Interviewer: The site on this collagen triple helix repeat protein features a loop phenylalanine, with a leucine beside it and aspartates nearby. Here are the sequences.

Target: MKTMRLLSMGLLAVCLSVTSCSPEDGKDGLPGPQGEQGPQGPQGEQGPQGEAGQDGDNGEGFDELTQYGHINVSLQGTRPDGEAFEDSNTFRFVGIENIAGHNSITFSQEGDNTYHEFRIRRFLSTPDQNVNETFFRFYLNIENLGTDDEIIIQPSNAQLYYSVIGEDNKFFVIDDLWTFDQPGISDLEYTDLVWDETTNHLTLSFSFTVDALFNDSGHELTVSGDVDVFLLEQIQP

Starting binder: MNFLEFLKLAKIDPFARAIAESRFGKFERRMNRLARKAKSPYYSPEDVERELKLIIKNFESSWDRAIETYEEKEKKKNE

How do they meet?

Designer: Every structure and verdict here is a prediction, untested by experiment. The binder's second helix lays F15, A18 and I19 on a hydrophobic patch formed by the target's P183, L213 and F214. Further along, its K26, R30 and R33 pair with target aspartates.

Interviewer: The first round is S22Y, at a serine resting on target F214. Is binding tightened or loosened?

Designer: Seemingly neither, in the prediction. The tyrosine keeps F214 and hydrogen-bonds to target D176 and the N215 backbone, but extra contacts bring no clear gain. The starting design remains the current lead.

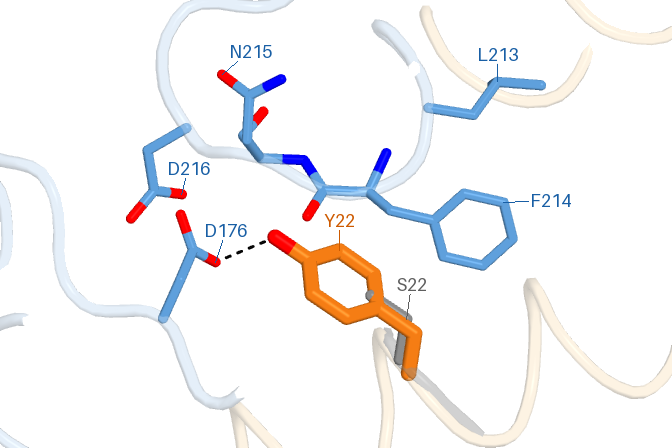
S22Y by target D176, F214 and N215, with the old side chain gray, the new one orange and target residues blue. Throughout, dashed lines are the polar contacts of just the one model drawn; the text goes by what most predictions agree on, which may be fewer bonds.

Interviewer: R33 lies on target Y161 and salt-bridges D175, while K37 touches V131. Is R33I with K37A an upgrade?

Designer: More of a predicted sidegrade. Isoleucine finds target Q40 and V131, and alanine only grazes V131. New packing may offset the lost charge pairing.

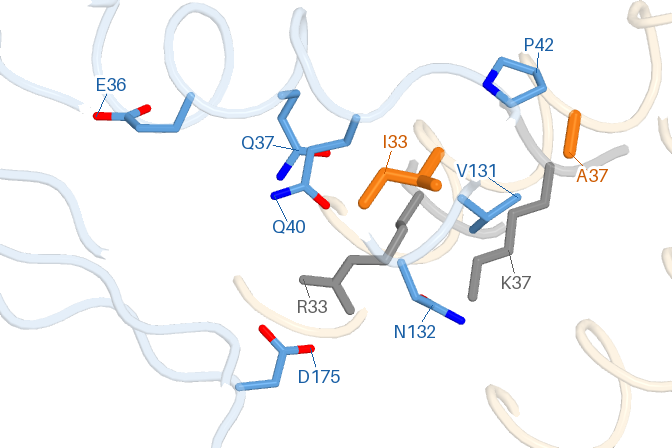
R33I and K37A near target Q40, V131 and D175.

Interviewer: F24 has no steady target contact. Does the binder bind better with F24H?

Designer: No, about the same, as modelled. Histidine finds no lasting partner either, which probably explains the tolerance.

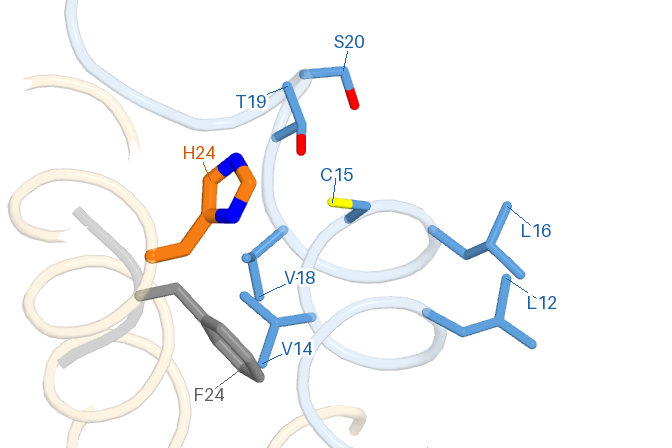
F24H near target L12, V14 and L16.

Interviewer: E60, in the third helix, leans on target M9. What is the binding consequence of E60S?

Designer: None, computationally. The shorter serine loses that contact, so it seems dispensable.

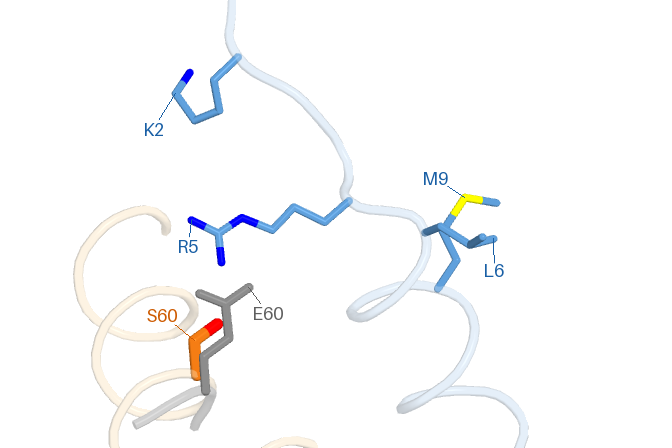
E60S near target R5, L6 and M9.

Interviewer: Now E60S comes with E21Y, at a glutamate that just brushes target S20. Tightened or loosened?

Designer: Neither, by the look of the model. The tyrosine and serine both lack steady partners, so the added ring appears to go unused.

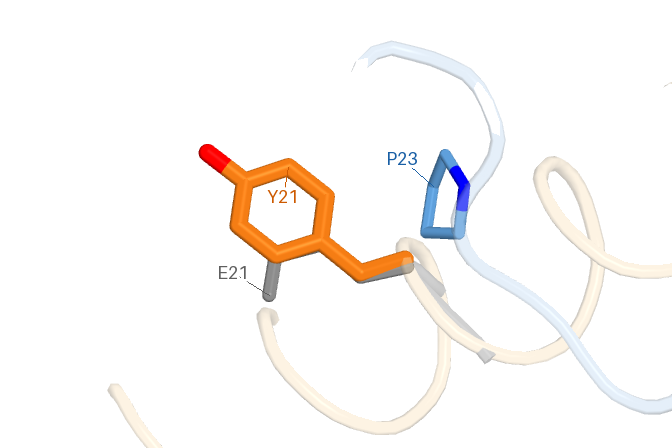
E21Y near target P23, with the old binder overlaid on the new pose.

Interviewer: F3 grazes target L12, and R29 lightly touches Q159, D175, D176 and L177. Is F3S with R29Q an upgrade?

Designer: No, a large predicted downgrade. Serine makes no steady contact, and glutamine hydrogen-bonds to target Q159. Losing a positive charge beside two aspartates could be costly, but this pair can't tell us which mutation is responsible.

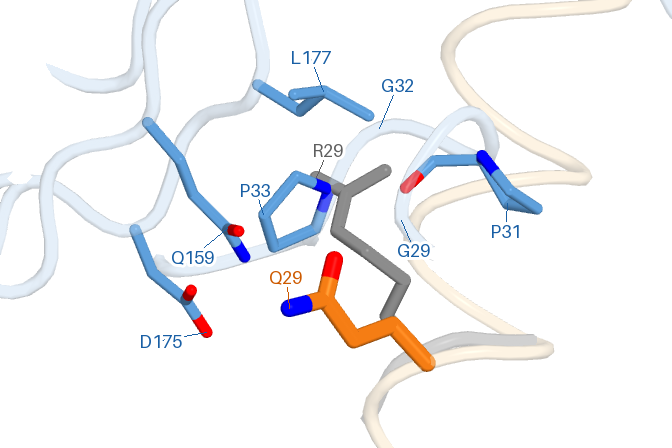
R29Q near target Q159, D175 and L177.

Interviewer: Neither F27 nor E28 holds on to the target. Is binding better with F27L and E28I?

Designer: No, it is expected to be about the same. Both replacements also stay out of steady contact, so the added hydrophobic surface seems to meet nothing useful.

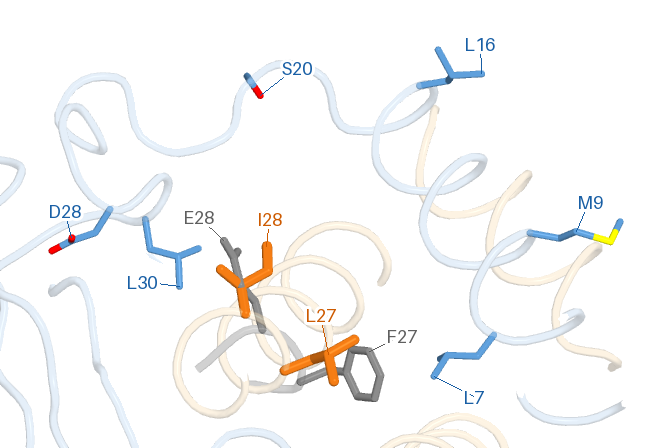
F27L and E28I near target L7, M9 and L16.

Interviewer: R23 hydrogen-bonds to the backbone of target L213, and I56 sits against L6. A verdict on R23A with I56Q?

Designer: Decline, in the prediction. Both contacts vanish and the binder takes a different pose. Alanine can't donate that bond and glutamine is a poorer partner for leucine, so either loss could matter.

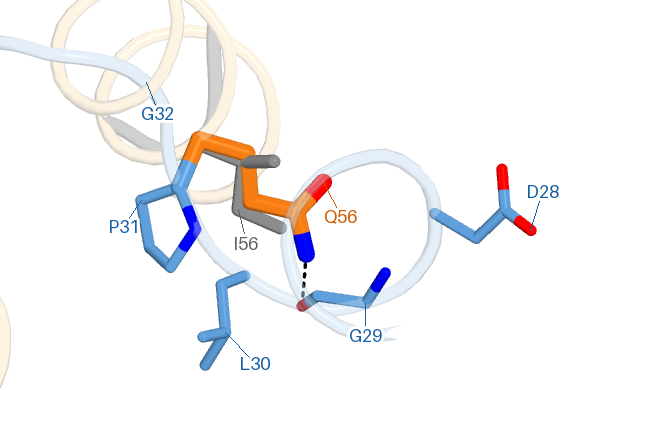
I56Q near target D28, L30 and P31, with the old binder overlaid.

Interviewer: F15 covers target P183, L213 and F214. Does F15Q tighten or loosen binding?

Designer: It loosens it, going by the model. Glutamine loses F214 and hardly reaches the other two. A flexible, polar side chain probably can't replace a broad nonpolar ring on this patch.

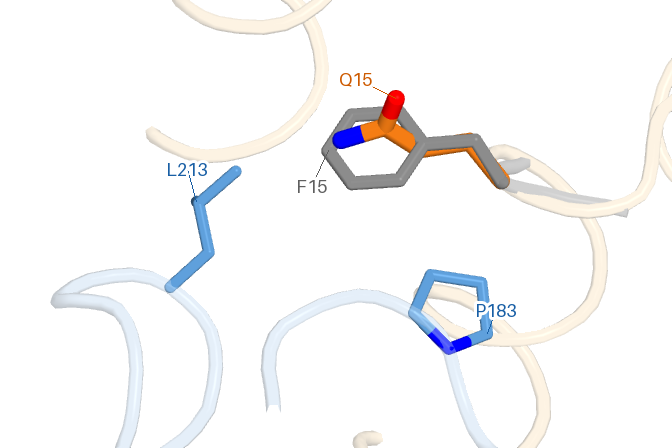
F15Q by target P183 and L213, with the old binder overlaid.

Interviewer: Back to the unpartnered F24, and R29 with its light touch around target D175. Is F24A with R29K an upgrade?

Designer: No, a steep computed downgrade. Alanine skims target V14, and lysine skims Q159 and L177 but neither aspartate. If position 29 is the cause, positive charge alone isn't enough, though the alanine could contribute.

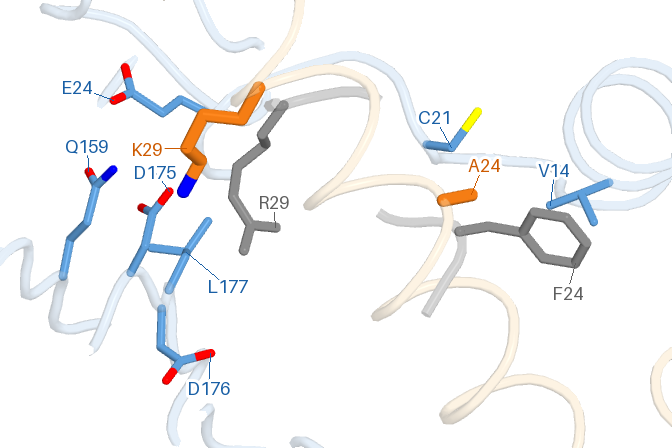
F24A and R29K near target V14, Q159, D175 and L177.

Interviewer: Does the binder do better with R29N alone, at that same lightly touching arginine?

Designer: No, far worse, as predicted. Asparagine only brushes target K27. This isolates position 29, and all three replacements accompany large drops. Arginine's long reach and forked, charged tip may suit the aspartates, although its faint starting contacts don't explain so big an effect.

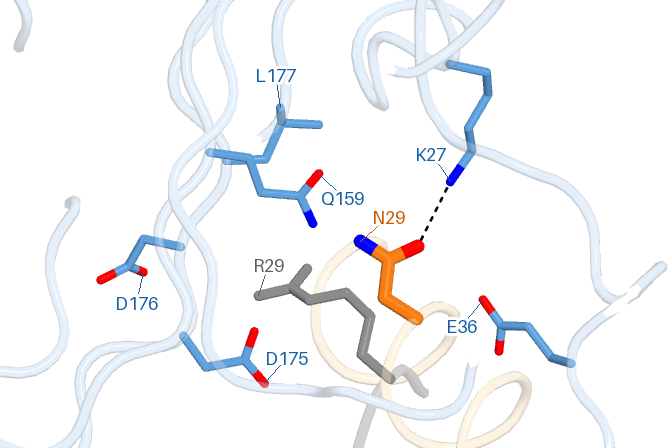
R29N near target K27, D175 and D176.

Interviewer: And a verdict on R33H, at the arginine that meets target Y161 and D175?

Designer: None, as calculated. The pose changes and histidine settles against target E133. That salt bridge again looks replaceable.

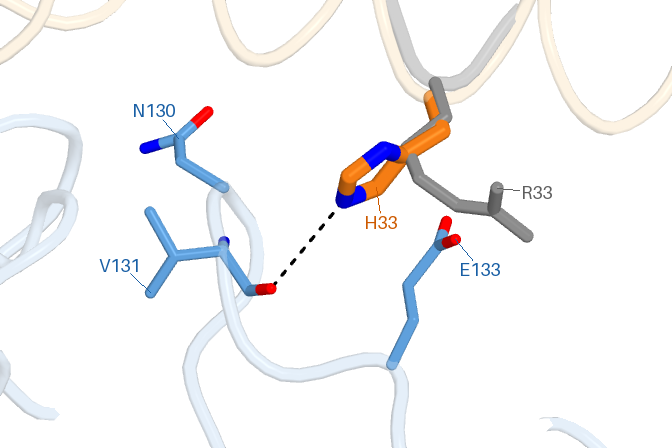
R33H near target N130, V131 and E133, with the old binder overlaid.

Interviewer: F15 spans the hydrophobic patch, and A18 tucks against target P183 and F214. With F15Y and A18H, tightened or loosened?

Designer: Loosened, by the look of the prediction. Tyrosine keeps only P183, while histidine retains both partners and adds Q182. The hydroxyl may suit the patch poorly, or the bulkier histidine may displace its neighbour; the two aren't separated.

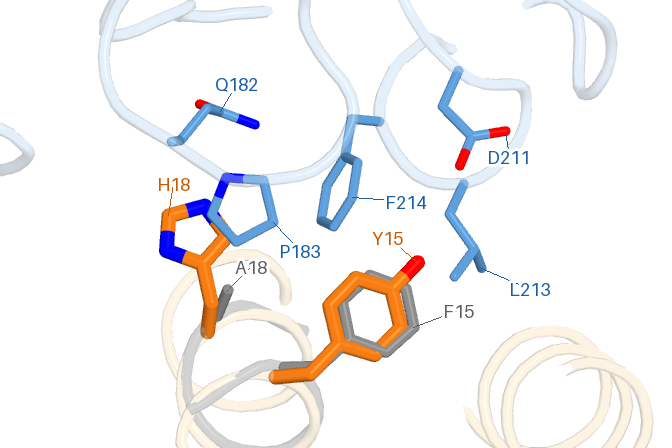
F15Y and A18H by target Q182, P183 and F214, with the old binder overlaid.

Interviewer: I19 rests on target L213 and F214. Is I19A an upgrade?

Designer: More of a sidegrade in the model. Alanine still touches both, suggesting that a small nonpolar group suffices there.

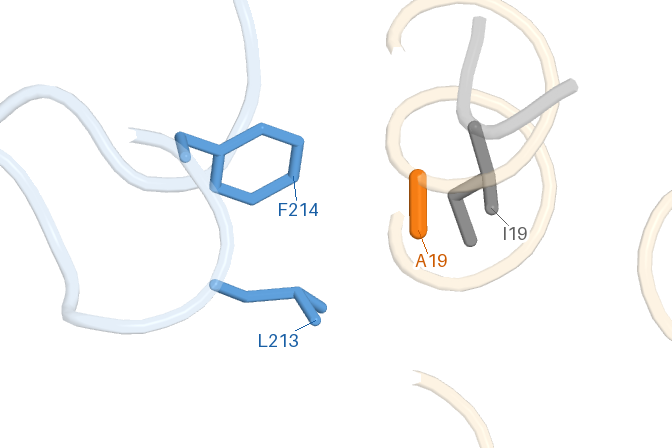
I19A against target L213 and F214.

Interviewer: S22Y returns, at the serine on target F214, together with P45D, at a third-helix proline with no steady contact. Does the binder bind better?

Designer: Yes, better, by prediction, and this becomes the current lead. Y22 again packs against target D176 and F214 and hydrogen-bonds to D176 and the N215 backbone. D45 has no steady partner. Since S22Y alone was neutral, P45D seems to contribute, by itself or in combination, but the contacts don't show how.

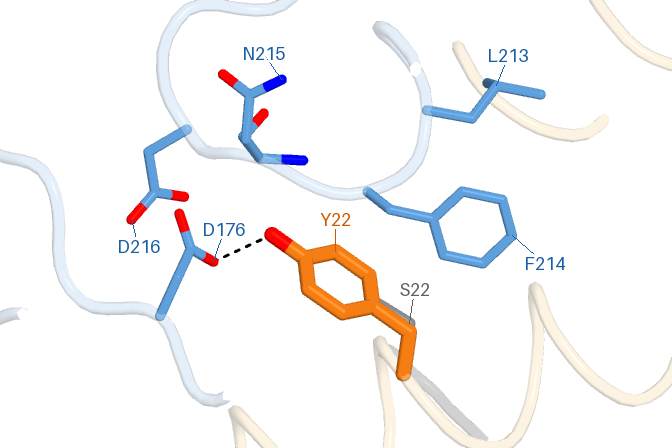
S22Y by target D176, F214 and N215, with the old binder overlaid.

Interviewer: On that new lead, a verdict on S61A, at a serine with no lasting target contact?

Designer: None, in the computation. Alanine doesn't engage the target either, and its liking for helices brings no evident benefit. The current lead stands.

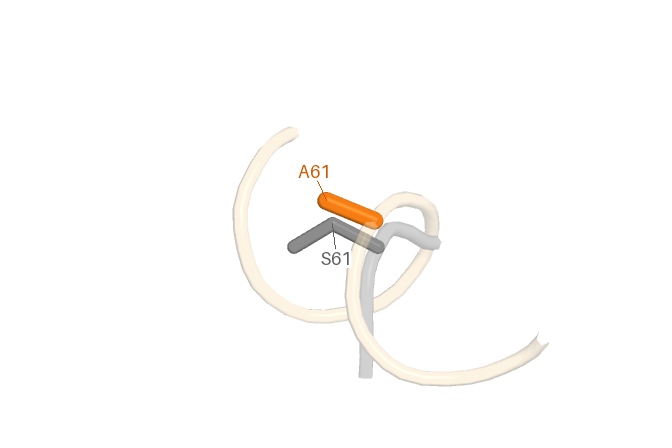
S61A with the old binder overlaid and no target residue close enough to draw.

Interviewer: K73, in the third helix, forms a salt bridge with target D211. With K73R, tightened or loosened?

Designer: Tightened, the model suggests, so it joins S22Y and P45D in the current lead. Arginine keeps the bridge and also lies against target L213, while binder E60 picks up target S8. Arginine's flat tip may combine charge pairing and packing better. Lysine also reached L213 in several rounds without a gain, so that contact alone is unlikely to explain it.

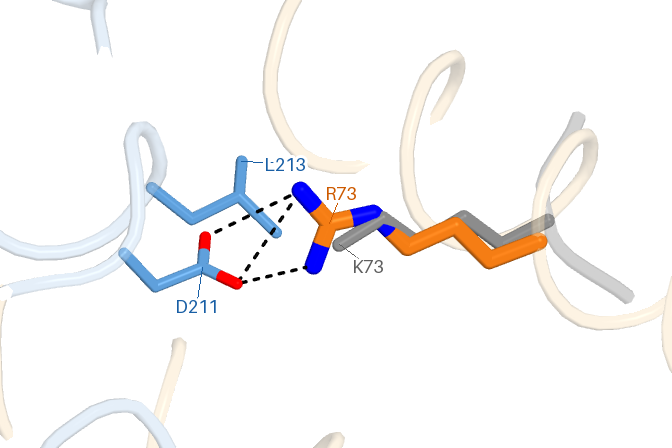
K73R by target D211 and L213, with the old binder overlaid.

Interviewer: Nearby T69 also touches target L213. Is T69I an upgrade?

Designer: No, a predicted sidegrade. Isoleucine keeps the same partner. Elsewhere binder R36 gains a salt bridge with target E36, while binder E60 loses M4 and S8. Threonine apparently packs well enough, and it stays.

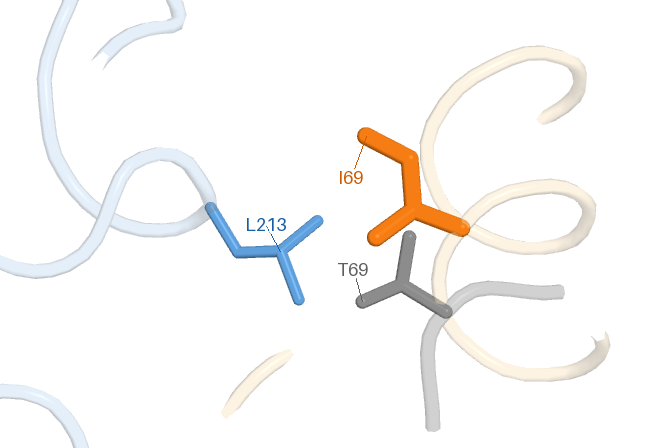
T69I beside target L213.

Interviewer: Which design is best overall?

Designer: The one carrying S22Y, P45D and K73R. It is predicted to bind far better than the start, with a confidently modelled interface.

Its sequence is: MNFLEFLKLAKIDPFARAIAEYRFGKFERRMNRLARKAKSPYYSDEDVERELKLIIKNFESSWDRAIETYEEREKKKNE

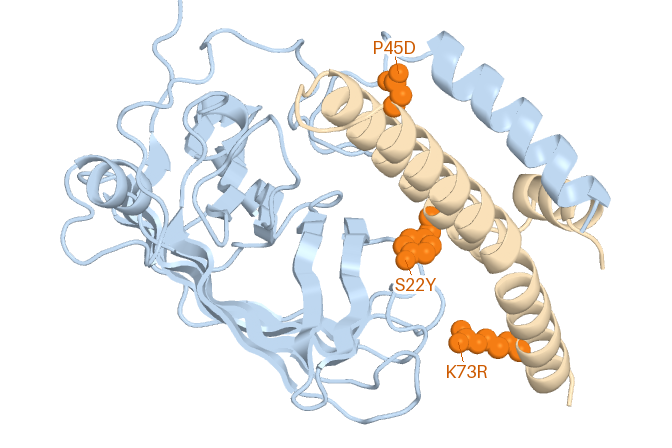
The final complex, with the target pale blue, the binder pale orange and the changed side chains as orange spheres.

Interviewer: So what does this target want from a binder?

Designer: The predictions favor nonpolar cover over its P183, L213 and F214, with phenylalanine at binder position 15, alanine at 18, and isoleucine or alanine at 19. At the edge they favor tyrosine at 22, paired with aspartate at 45, and arginine at 73 to meet target D211 and L213. Binder R23 holds the L213 backbone and is worth keeping, as is I56, since losing them together scores as a predicted setback.

The target's acidic D175, D176 and D216 are matched by binder K26, R29 and R30. Arginine at 29 looks especially important, and in the final model it salt-bridges D175, bonds to its backbone and packs against L177. Binder F3, L4, F59, E60 and W63 also meet the target's N-terminal helix, though E60 was replaceable in the starting design, as was R33.

Above all, the predictions advise against replacing R29, putting a polar side chain at 15, or combining tyrosine there with histidine at 18.